# Reading an antibody interface on a Hint domain protein

The starting design is an antibody Fv that sits across strands and loops of its target, a Hedgehog/Intein (Hint) domain-containing protein. Every structure and binding outcome here is computed, and none is measured.

Target: MPIPDIFQDHHNGLTGPICGGFDVTPDDGSDLAAMTRGVMVSSAGDVAVVLKNGDAIILPGLAPGVIYPVRVARVLATGTTAAGIKGLI

Starting design: VH: EVQLVQSGAEVKKPGASVKVSCKASGYTRSYATDHWVRQAPGQGLEWIGGIVRALGTAYYRRKFQGRVTMTADTSTSTVYMELSSLRSEDTAVYYCARDWENDESKRLVIYYWGQGTLVTVSS VL: DVQVTQSPSSLSASVGDRVTITCRSSQSVSPSPGFNTLSWYLHKPGKAPQLLIYDASTRASGVPDRFSGSGSGTDFTLTISSLQPEDFATYYCLQDRHRPHTFGQGTKVEIK

Co-folded model of the target and the binder:
């Protein structure tokens, strides 16, 4: 039996709870499967990204155990030193 | 409409360095990669590395690590590759290349190429 | 490094022939199902390489219909359906899924 969702009729805004996620393989040439609402890492380090607006930046020194609330379109391999990156949606 | 124009041919002695420039005209995405590819006489194409201009971050193929440096000067729309400690086997035509972005998939693909720069290393 | 192997290394063919070149990668070049980041280039002496096919099967702008690409995962094919005099060149596949990006060793196509 599916688990009931007593909030199924509520709109989940960008700041709402994370409801999904996927593993990220950094890739200079391709966008993520989905635009994120957040990212996490398993091993600390920098994460080079292209944000929703097209800006490319390095997110410096991301730590494990933290949800970083960023809208990421692409995670670049060049410039990324963190590992075990998760895209959250 | 993007054109890449490289600096002219160079003759170098073993142990010297060479710096090849690649000047772009036309617009590309700031996060696109500028690549360097070479072809030695009688050999195939060999990818050397690439630089993400927006970040100044580069990745080099391991055999060139420690001898190659790629830099970008955004004010002049020019990318450089410097190769040091030259050997005779570094004699090759060096190409710069730049990604094009597919509008539908947003995928970056090596599409634009410079005319090539012959570097000759002779003892 | 991901190894990319082309076959054959060279071939001779006549104008009008169908030519097939294969490209095999030691690792998958598919970042997601149905998507393959493998490209084909044409290279003539004294000229810059020219993109023919990207993403395994999509022709670049201005590339004639006689060029087609197929394949997935690790095995890819470039087909020239009816060889023309201007098609003699060396052909390269390139995988850009993995760093370093790697070209195949090249296939020289000579017209008889």
């Amino acid at each position: 039996m599916p688990i009931p969702d007593i909030f199924q009729d509520h709109h989940n805004g960008l700041t709402g709870p994370i409801c999904g996620g996927f593993d990220v393989t950094p890739d200079d040439g391709s966008d993520l499967a989905a635009m994120t609402r957040g990212v996490m890492v398993s091993s600390a380090g920098d994460v080079a990204v292209v944000l929703k607006n097209g800006d490319a930046i390095i997110l410096p020194g991301l730590a494990p155990g933290v949800i970083y609330p960023v809208r990421v379109a692409r995670v670049l391999a060049t410039g990324t030193t963190a590992a075990g990156i998760k895209g959250l949606i | 409409e993007v054109q890449l124009v490289q600096s002219g041919a160079e003759v170098k002695k073993p142990g010297a360095s060479v710096k090849v420039s690649c000047k772009a005209s036309g617009y590309t995405r700031s996060y696109a990669t500028d690549h360097w590819v070479r072809q030695a006489p009688g050999q195939g194409l060999e990818w050397i590395g690439g630089i993400v201009r927006a970040l100044g971050t580069a990745y080099y193929r391991r055999k060139f690590q420690g001898r190659v440096t790629m830099t970008a000067d955004t004010s002049t729309s020019t990318v450089y590759m410097e190769l040091s400690s030259l050997r005779s086997e570094d004699t090759a035509v060096y190409y710069c290349a730049r990604d094009w972005e597919n509008d539908e998939s947003k995928r970056l693909v090596i599409y634009y190429w410079g005319q090539g720069t012959l570097v000759t290393v002779s003892s | 490094d991901v190894q990319v192997t082309q076959s054959p290394s060279s071939l001779s063919a006549s104008v009008g022939d169908r030519v097939t070149i294969t490209c095999r990668s030691s690792q998958s070049v598919s970042p997601s199902p149905g998507f393959n980041t493998l490209s084909w280039y044409l290279h003539k002496p004294g000229k810059a390489p020219q993109l023919l096919i990207y993403d395994a099967s999509t022709r670049a702008s201005g590339v004639p219909d006689r060029f087609s690409g197929s394949g997935s995962g690790t095995d890819f094919t470039l087909t020239i359906s009816s060889l023309q005099p201007e098609d003699f060149a060396t052909y390269y596949c390139l995988q850009d899924r993995h760093r370093p990006h790697t070209f195949g060793q090249g296939t020289k196509v000579e017209i008889k």

Residues are numbered sequentially along each chain, and binder residues are marked VH or VL. On the target's strands, VH Tyr31 rests against Val50, while VH Leu55 covers Ala56, Ile57 and Ile58. VH Val52, VH Thr57 and VL Arg99 surround the target loop at Thr78. VH Lys106 and VH Leu108 meet another loop at Asp31 and Gly29, and both reach target Arg74.

Each mutant is made from, and compared with, the best design so far, called the parent.

## CDR-H3 and the VL loops

VH Arg107 grazes target Gly29 and Ser30, while VL Arg99 lies against Ala77 and hydrogen-bonds to Thr78. Is it true, as a colleague thinks, that VH R107Y with VL R99W binds more poorly than the parent?

Prediction: Yes, far more poorly, so the parent stays. The mutant cannot be placed reliably on the target. Rigid aromatic rings may fit badly where flexible arginines sit, but neither swap can be blamed alone.

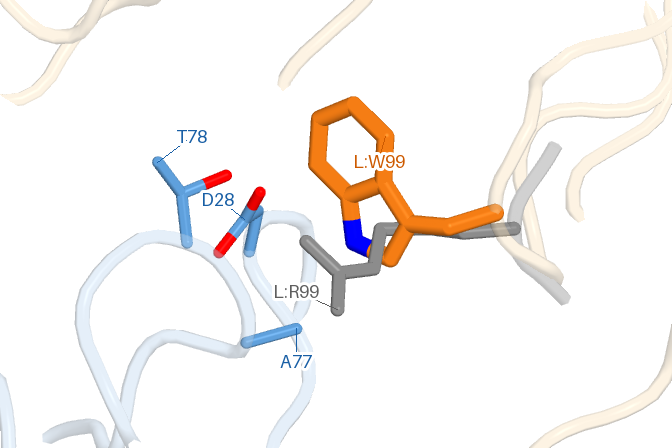
VL R99W is shown with the old side chain in gray, the new in orange, and target Asp28, Ala77 and Thr78 in blue. These views use one predicted model apiece and draw its polar contacts as dashes; a bond that most other predictions lack is treated as absent in the text.

VL Arg97 only brushes target Thr25 and Asp27. Would VL R97A count as an affinity-maturing swap?

Prediction: No, affinity stays about flat, and the parent is kept. Alanine makes no lasting contact, which suggests that the arginine contributes little despite the nearby negative charge.

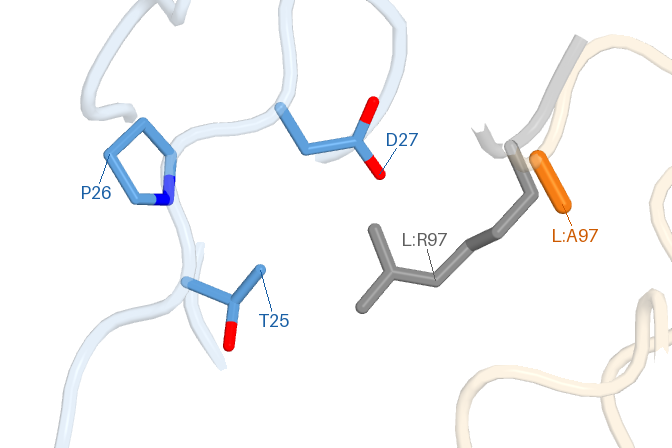
VL R97A appears beside target Thr25, Pro26 and Asp27.

VH Leu108 touches target Gly29 and Arg74 and shares a backbone hydrogen bond with Gly29; VL Pro33 has no stable contact. What does VH L108S with VL P33N do to binding?

Prediction: It enhances binding, and this mutant becomes the parent. VH Ser108 keeps the Gly29 interactions, VL Asn33 finds no steady partner, and VH Glu101 gains a salt bridge to target Arg74. The smaller serine may make room for that charge pair, though the swaps are not tested separately.

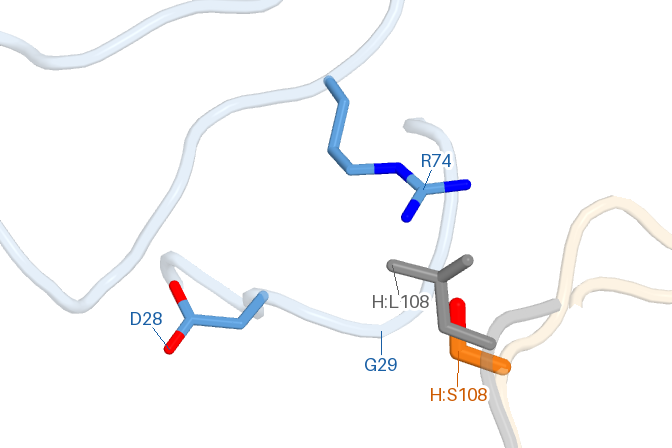
VH L108S is drawn with target Asp28, Gly29 and Arg74.

## CDR-H2 against the strands

VH Leu55 lies across target Ala56, Ile57 and Ile58. Is a colleague justified in thinking that VH L55Y weakens binding?

Prediction: Yes, severely, so leucine stays. No dependable binding arrangement emerges. This nonpolar patch probably has trouble accommodating tyrosine's larger ring and polar hydroxyl.

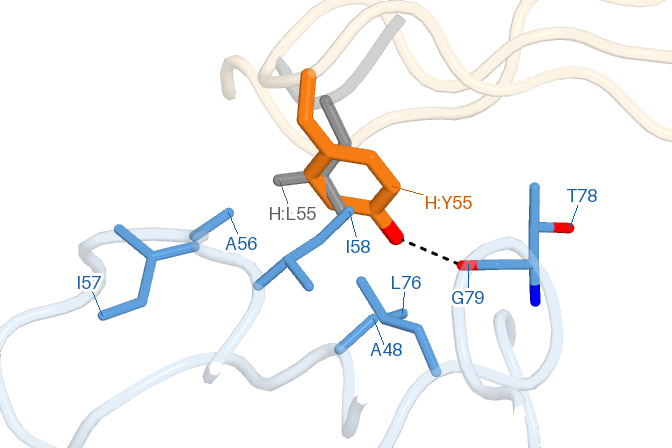
VH L55Y is shown near target Ala56, Ile57, Ile58 and Leu76.

VH Ala58 lightly touches target Thr78. Would VH A58Q mature affinity?

Prediction: No, it erodes affinity and is dropped. Glutamine touches Thr78 just as lightly, and VH Leu55 even gains contact with target Leu76. These contacts do not explain the loss.

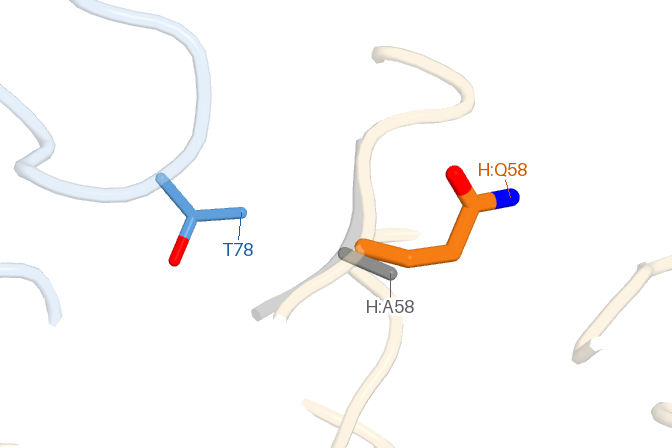
VH A58Q appears next to target Thr78.

VH Ala54 skims target Ala56. What effect does VH A54I have on binding?

Prediction: It leaves binding about unchanged, and the parent stands. Isoleucine still only skims Ala56, so its extra bulk seems to go unused. VH Arg107 gains a hydrogen bond to the target's Gly29 backbone without evident benefit.

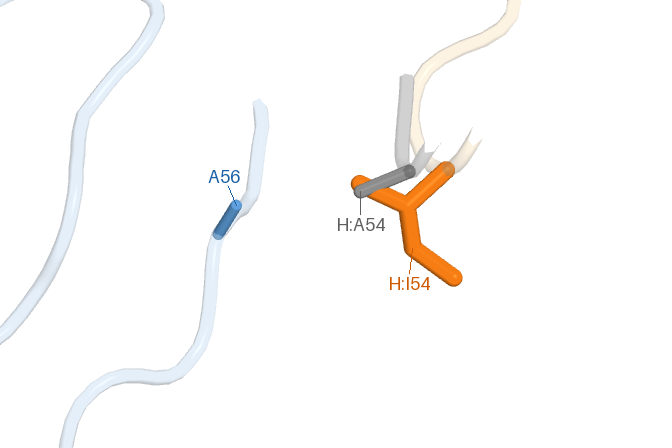
VH A54I is drawn beside target Ala56.

## CDR-L1 and the target's Ser30 loop

VL Pro31 has no regular partner on the target. A colleague expects VL P31N to bind more poorly than the parent; does it?

Prediction: No, it binds more strongly and becomes the parent. The asparagine hydrogen-bonds to target Ser30. VH Arg107 also gains hydrogen bonds to Ser30 and the Gly29 backbone, and VH Ser108 to target Arg74. Asparagine offers polar groups that proline lacks, and it may help organize this wider network.

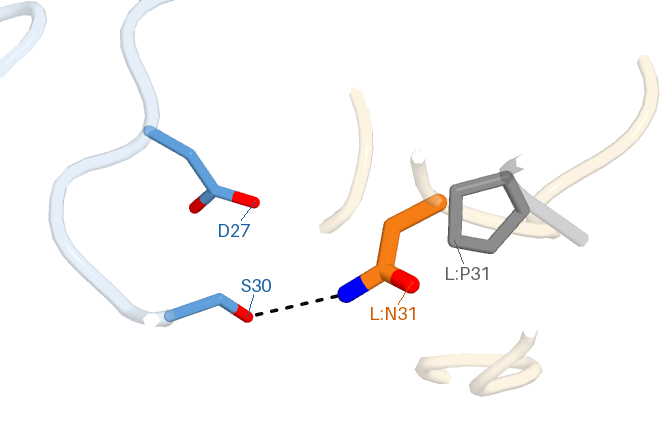
VL P31N is shown with target Asp27 and Ser30.

In this parent, VL Asn33 hydrogen-bonds to the backbone of target Asp31. Would VL N33I be considered affinity-maturing?

Prediction: No, affinity is roughly level, so asparagine remains. Isoleucine gives up the hydrogen bond and leans on target Ala33, plausibly an even trade of polar for nonpolar contact.

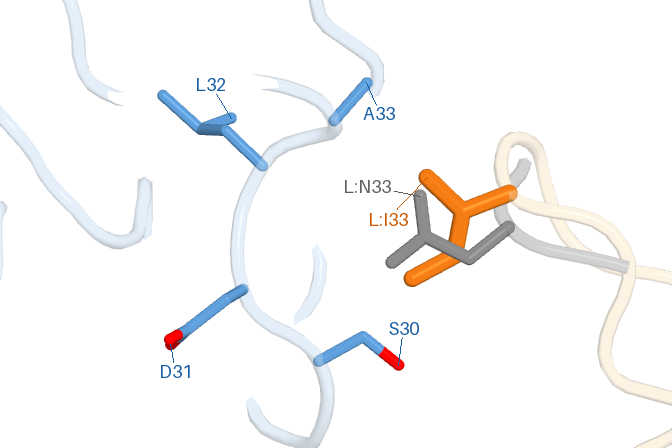
VL N33I appears alongside target Ser30, Asp31, Leu32 and Ala33.

## Around the target's Thr78 loop

VH Thr57 rests on target Thr78 and Gly79 and hydrogen-bonds to the Thr78 backbone. VL Arg99 engages Ala77 and Thr78. What does VH T57K with VL R99K do to binding?

Prediction: Binding is much the same, and neither swap is kept. VH Lys57 lies against target Ile58 and Gly79, while VL Lys99 forms a salt bridge with Asp28. These contacts may offset the lost hydrogen bonds to Thr78.

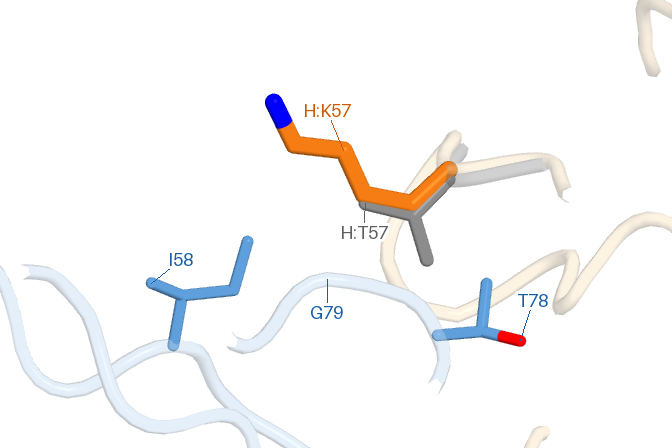
VH T57K is drawn with target Ile58, Thr78 and Gly79.

VH Val52 sits against target Thr78. Does the VH V52Y mutant bind more poorly, as a colleague suspects?

Prediction: Yes, by a wide margin, and it is discarded. Tyrosine contacts target Leu76 instead. Hydrogen bonds disappear between VH Thr57 and target Thr78, VH Arg107 and target Ser30, and VH Ser108 and target Arg74. Such scattered losses suggest that the ring pushes the surfaces out of alignment.

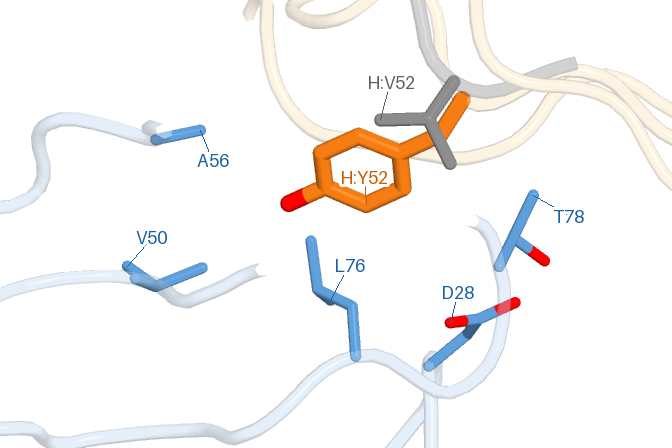
VH V52Y is shown among target Asp28, Val50, Ala56, Leu76 and Thr78.

The parent still has VH Val52 on target Thr78 and VH Ala54 just reaching Ala56. Would VH V52I with VH A54V mature affinity?

Prediction: Yes, it matures affinity, and both swaps carry forward. VH Ile52 spans target Leu76 and Thr78, whereas VH Val54 remains marginal. Isoleucine's extra carbon may fill space without crowding, but the gain belongs to the pair.

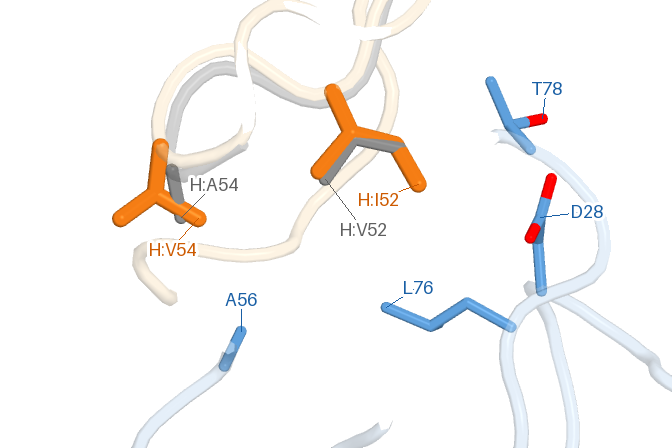
VH V52I and VH A54V appear with target Asp28, Ala56, Leu76 and Thr78.

VH Thr33 grazes target Asp28, and VH Thr57 holds Thr78 and Gly79. How does VH T33L with VH T57K affect binding?

Prediction: It makes little difference, so the parent stays. VH Leu33 only brushes target Asp28 and Thr78. VH Lys57 loses the hydrogen bond to the Thr78 backbone but adds contact with Ile58, which may compensate.

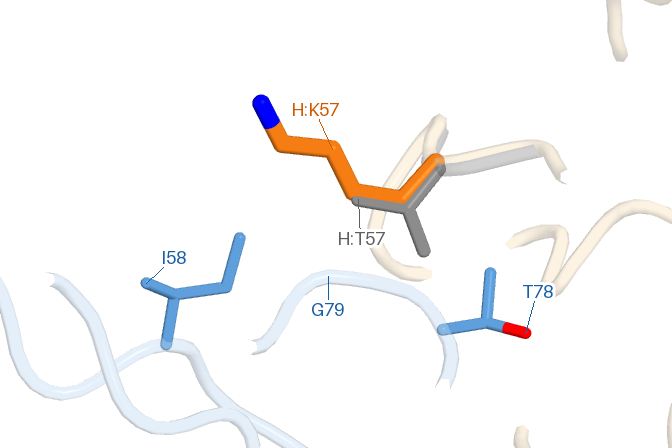
VH T57K is shown against target Ile58, Thr78 and Gly79.

VH Ser30 makes no lasting target contact, unlike VH Thr57 on Thr78 and Gly79. Is a colleague correct that VH S30T with VH T57K weakens binding?

Prediction: No, binding is comparable, and the parent is retained. VH Thr30 stays unengaged, and the lysine again trades a hydrogen bond for contact with target Ile58. Its long hydrocarbon stem seems an adequate substitute here.

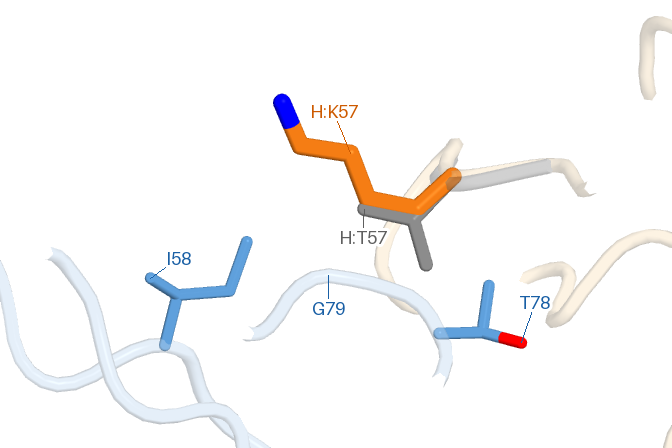
VH T57K appears near target Ile58, Thr78 and Gly79.

VH Val54 skims target Ala56, while VL Arg99 rests on Ala77 and hydrogen-bonds to Thr78. Would VH V54A with VL R99K be affinity-maturing?

Prediction: No, affinity falls, and both swaps are dropped. VH Ala54 still skims Ala56. VL Lys99 keeps a hydrogen bond to Thr78 and pairs with target Asp28, but leaves Ala77. Lysine is tolerated alongside VH T57K, so the cost could come from the smaller alanine or from the combination.

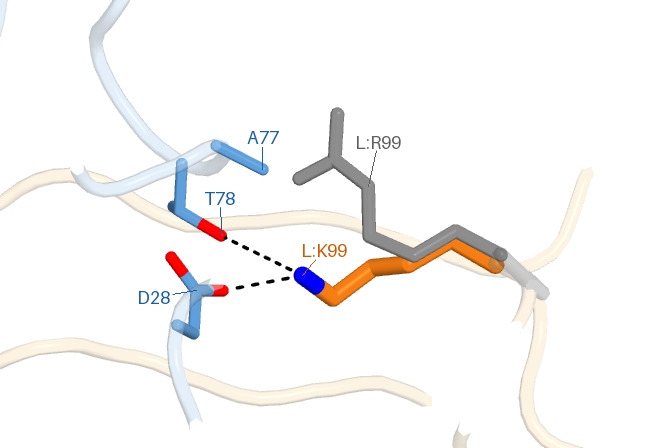
VL R99K is drawn with target Asp28, Ala77 and Thr78.

## The nonpolar patch and the rim

VH Leu55 covers target Ala56 through Ile58. VH Lys106 lies against target Asp31 and makes a backbone hydrogen bond to Arg74. What does VH L55F with VH K106E do to binding?

Prediction: It greatly impairs binding, and the parent stands. Phenylalanine additionally reaches target Ala48 and Leu76, but VH Thr57 loses its Thr78 hydrogen bond and Gly79 contact. Glutamate gains a backbone hydrogen bond with Asp31 while bringing like charges together. Crowding, repulsion or both could be responsible.

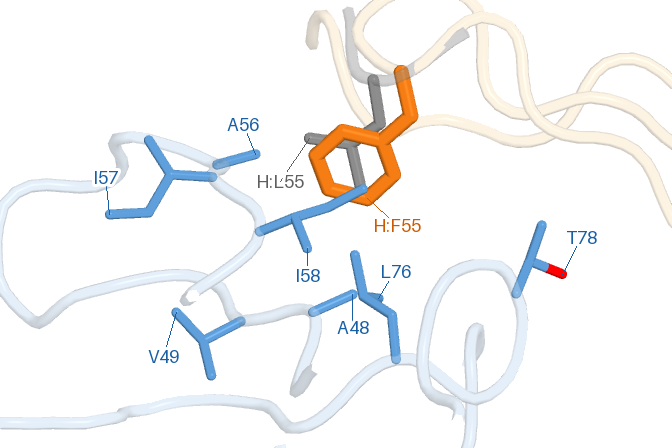
VH L55F is shown with target Ala48, Ala56, Ile57, Ile58 and Leu76.

VL Asn33 hydrogen-bonds to the target's Asp31 backbone, and VL Arg97 just reaches Thr25. Does VL N33L with VL R97L bind more poorly, as a colleague believes?

Prediction: Yes, much more poorly, so neither swap is kept. The binder sits differently, with VL Leu33 against target Phe22, Ala33, Ala34 and Ile89, and VL Leu97 unengaged. Each position tolerates another nonpolar residue singly, so these particular leucines may encourage a less favorable arrangement.

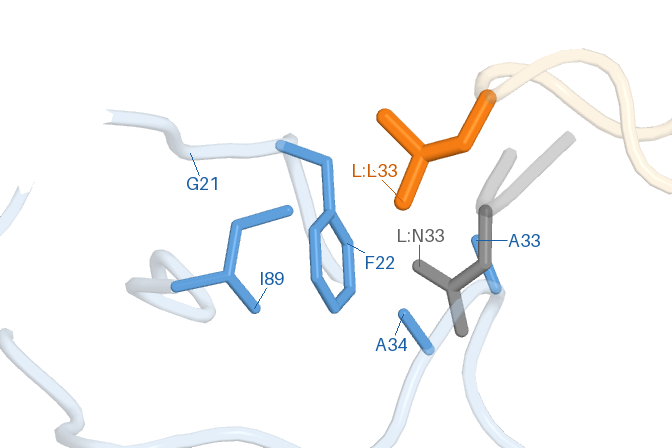
VL N33L appears near target Phe22, Ala33, Ala34 and Ile89, with the parent overlaid on the mutant's pose.

VH Ile52 contacts target Leu76 and Thr78, and VH Leu55 covers Ala56 through Ile58. Would VH I52Y with VH L55T mature affinity?

Prediction: No, it erodes affinity sharply, and the parent stays. The mutant's placement is too uncertain to read contacts from. Tyrosine at VH 52 is already damaging alone, so the effect of the shorter, polar threonine remains unknown.

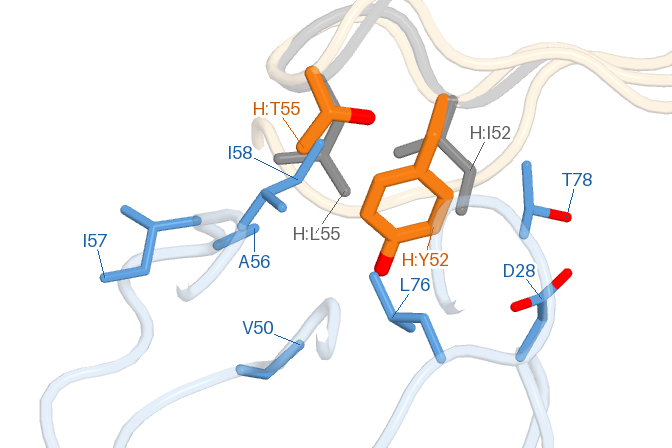
VH L55T and VH I52Y are drawn with target Ala56, Ile57, Ile58, Leu76 and Thr78.

VH Ser30 has no steady hold on the target. What does VH S30K do to binding?

Prediction: It leaves binding essentially unchanged and is not adopted. Lysine finds no partner either, probably remaining in solvent. VH Tyr31 loses a contact with target Ala56 at little apparent cost.

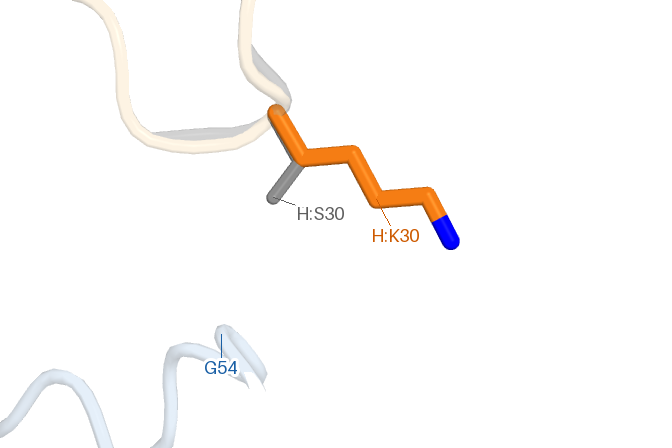
VH S30K is shown near target Gly54.

## The whole interface

The best design carries VH V52I, A54V and L108S with VL P31N and P33N. It is predicted to bind far better than the start, through a confidently modelled interface.

Final design: VH: EVQLVQSGAEVKKPGASVKVSCKASGYTRSYATDHWVRQAPGQGLEWIGGIIRVLGTAYYRRKFQGRVTMTADTSTSTVYMELSSLRSEDTAVYYCARDWENDESKRSVIYYWGQGTLVTVSS VL: DVQVTQSPSSLSASVGDRVTITCRSSQSVSNSNGFNTLSWYLHKPGKAPQLLIYDASTRASGVPDRFSGSGSGTDFTLTISSLQPEDFATYYCLQDRHRPHTFGQGTKVEIK

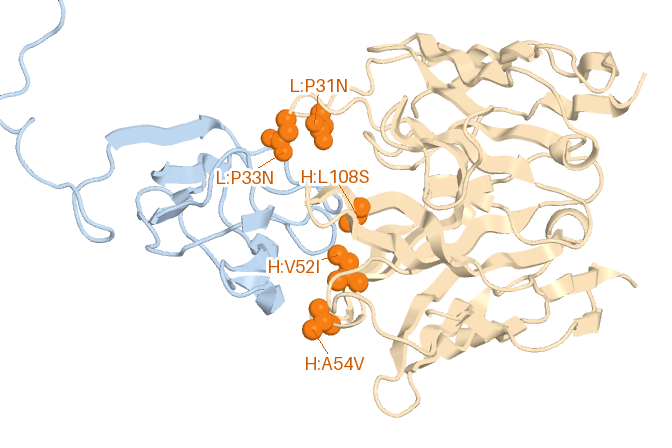
The final complex shows the target in pale blue and the binder in pale orange, with side chains that differ from the start as orange spheres.

Against the target's strands and Thr78 loop, the predictions favor medium-sized aliphatic side chains: leucine at VH 55 and isoleucine at VH 52, accompanied by valine at VH 54. VH Tyr31 covers target Val50 and Ala56. VH Thr57 and VL Arg99 hydrogen-bond to target Thr78, although lysine appears acceptable at VH 57.

Along target Gly29 to Asp31, they favor hydrogen-bonding partners, especially VL Asn31, together with VH Arg107 and the more replaceable VL Asn33. They also favor a design with a small serine at VH 108 and complementary charges, VH Glu101 facing target Arg74 and VH Lys106 beside target Asp31.

The predictions argue against tyrosine at VH 52 or 55 and glutamine at VH 58. They also disfavor, as pairs, aromatics at VH 107 and VL 99, VH Phe55 with VH Glu106, VH Ala54 with VL Lys99, and leucines at VL 33 and 97. Overall, they favor a snug nonpolar fit that leaves the neighboring hydrogen bonds intact.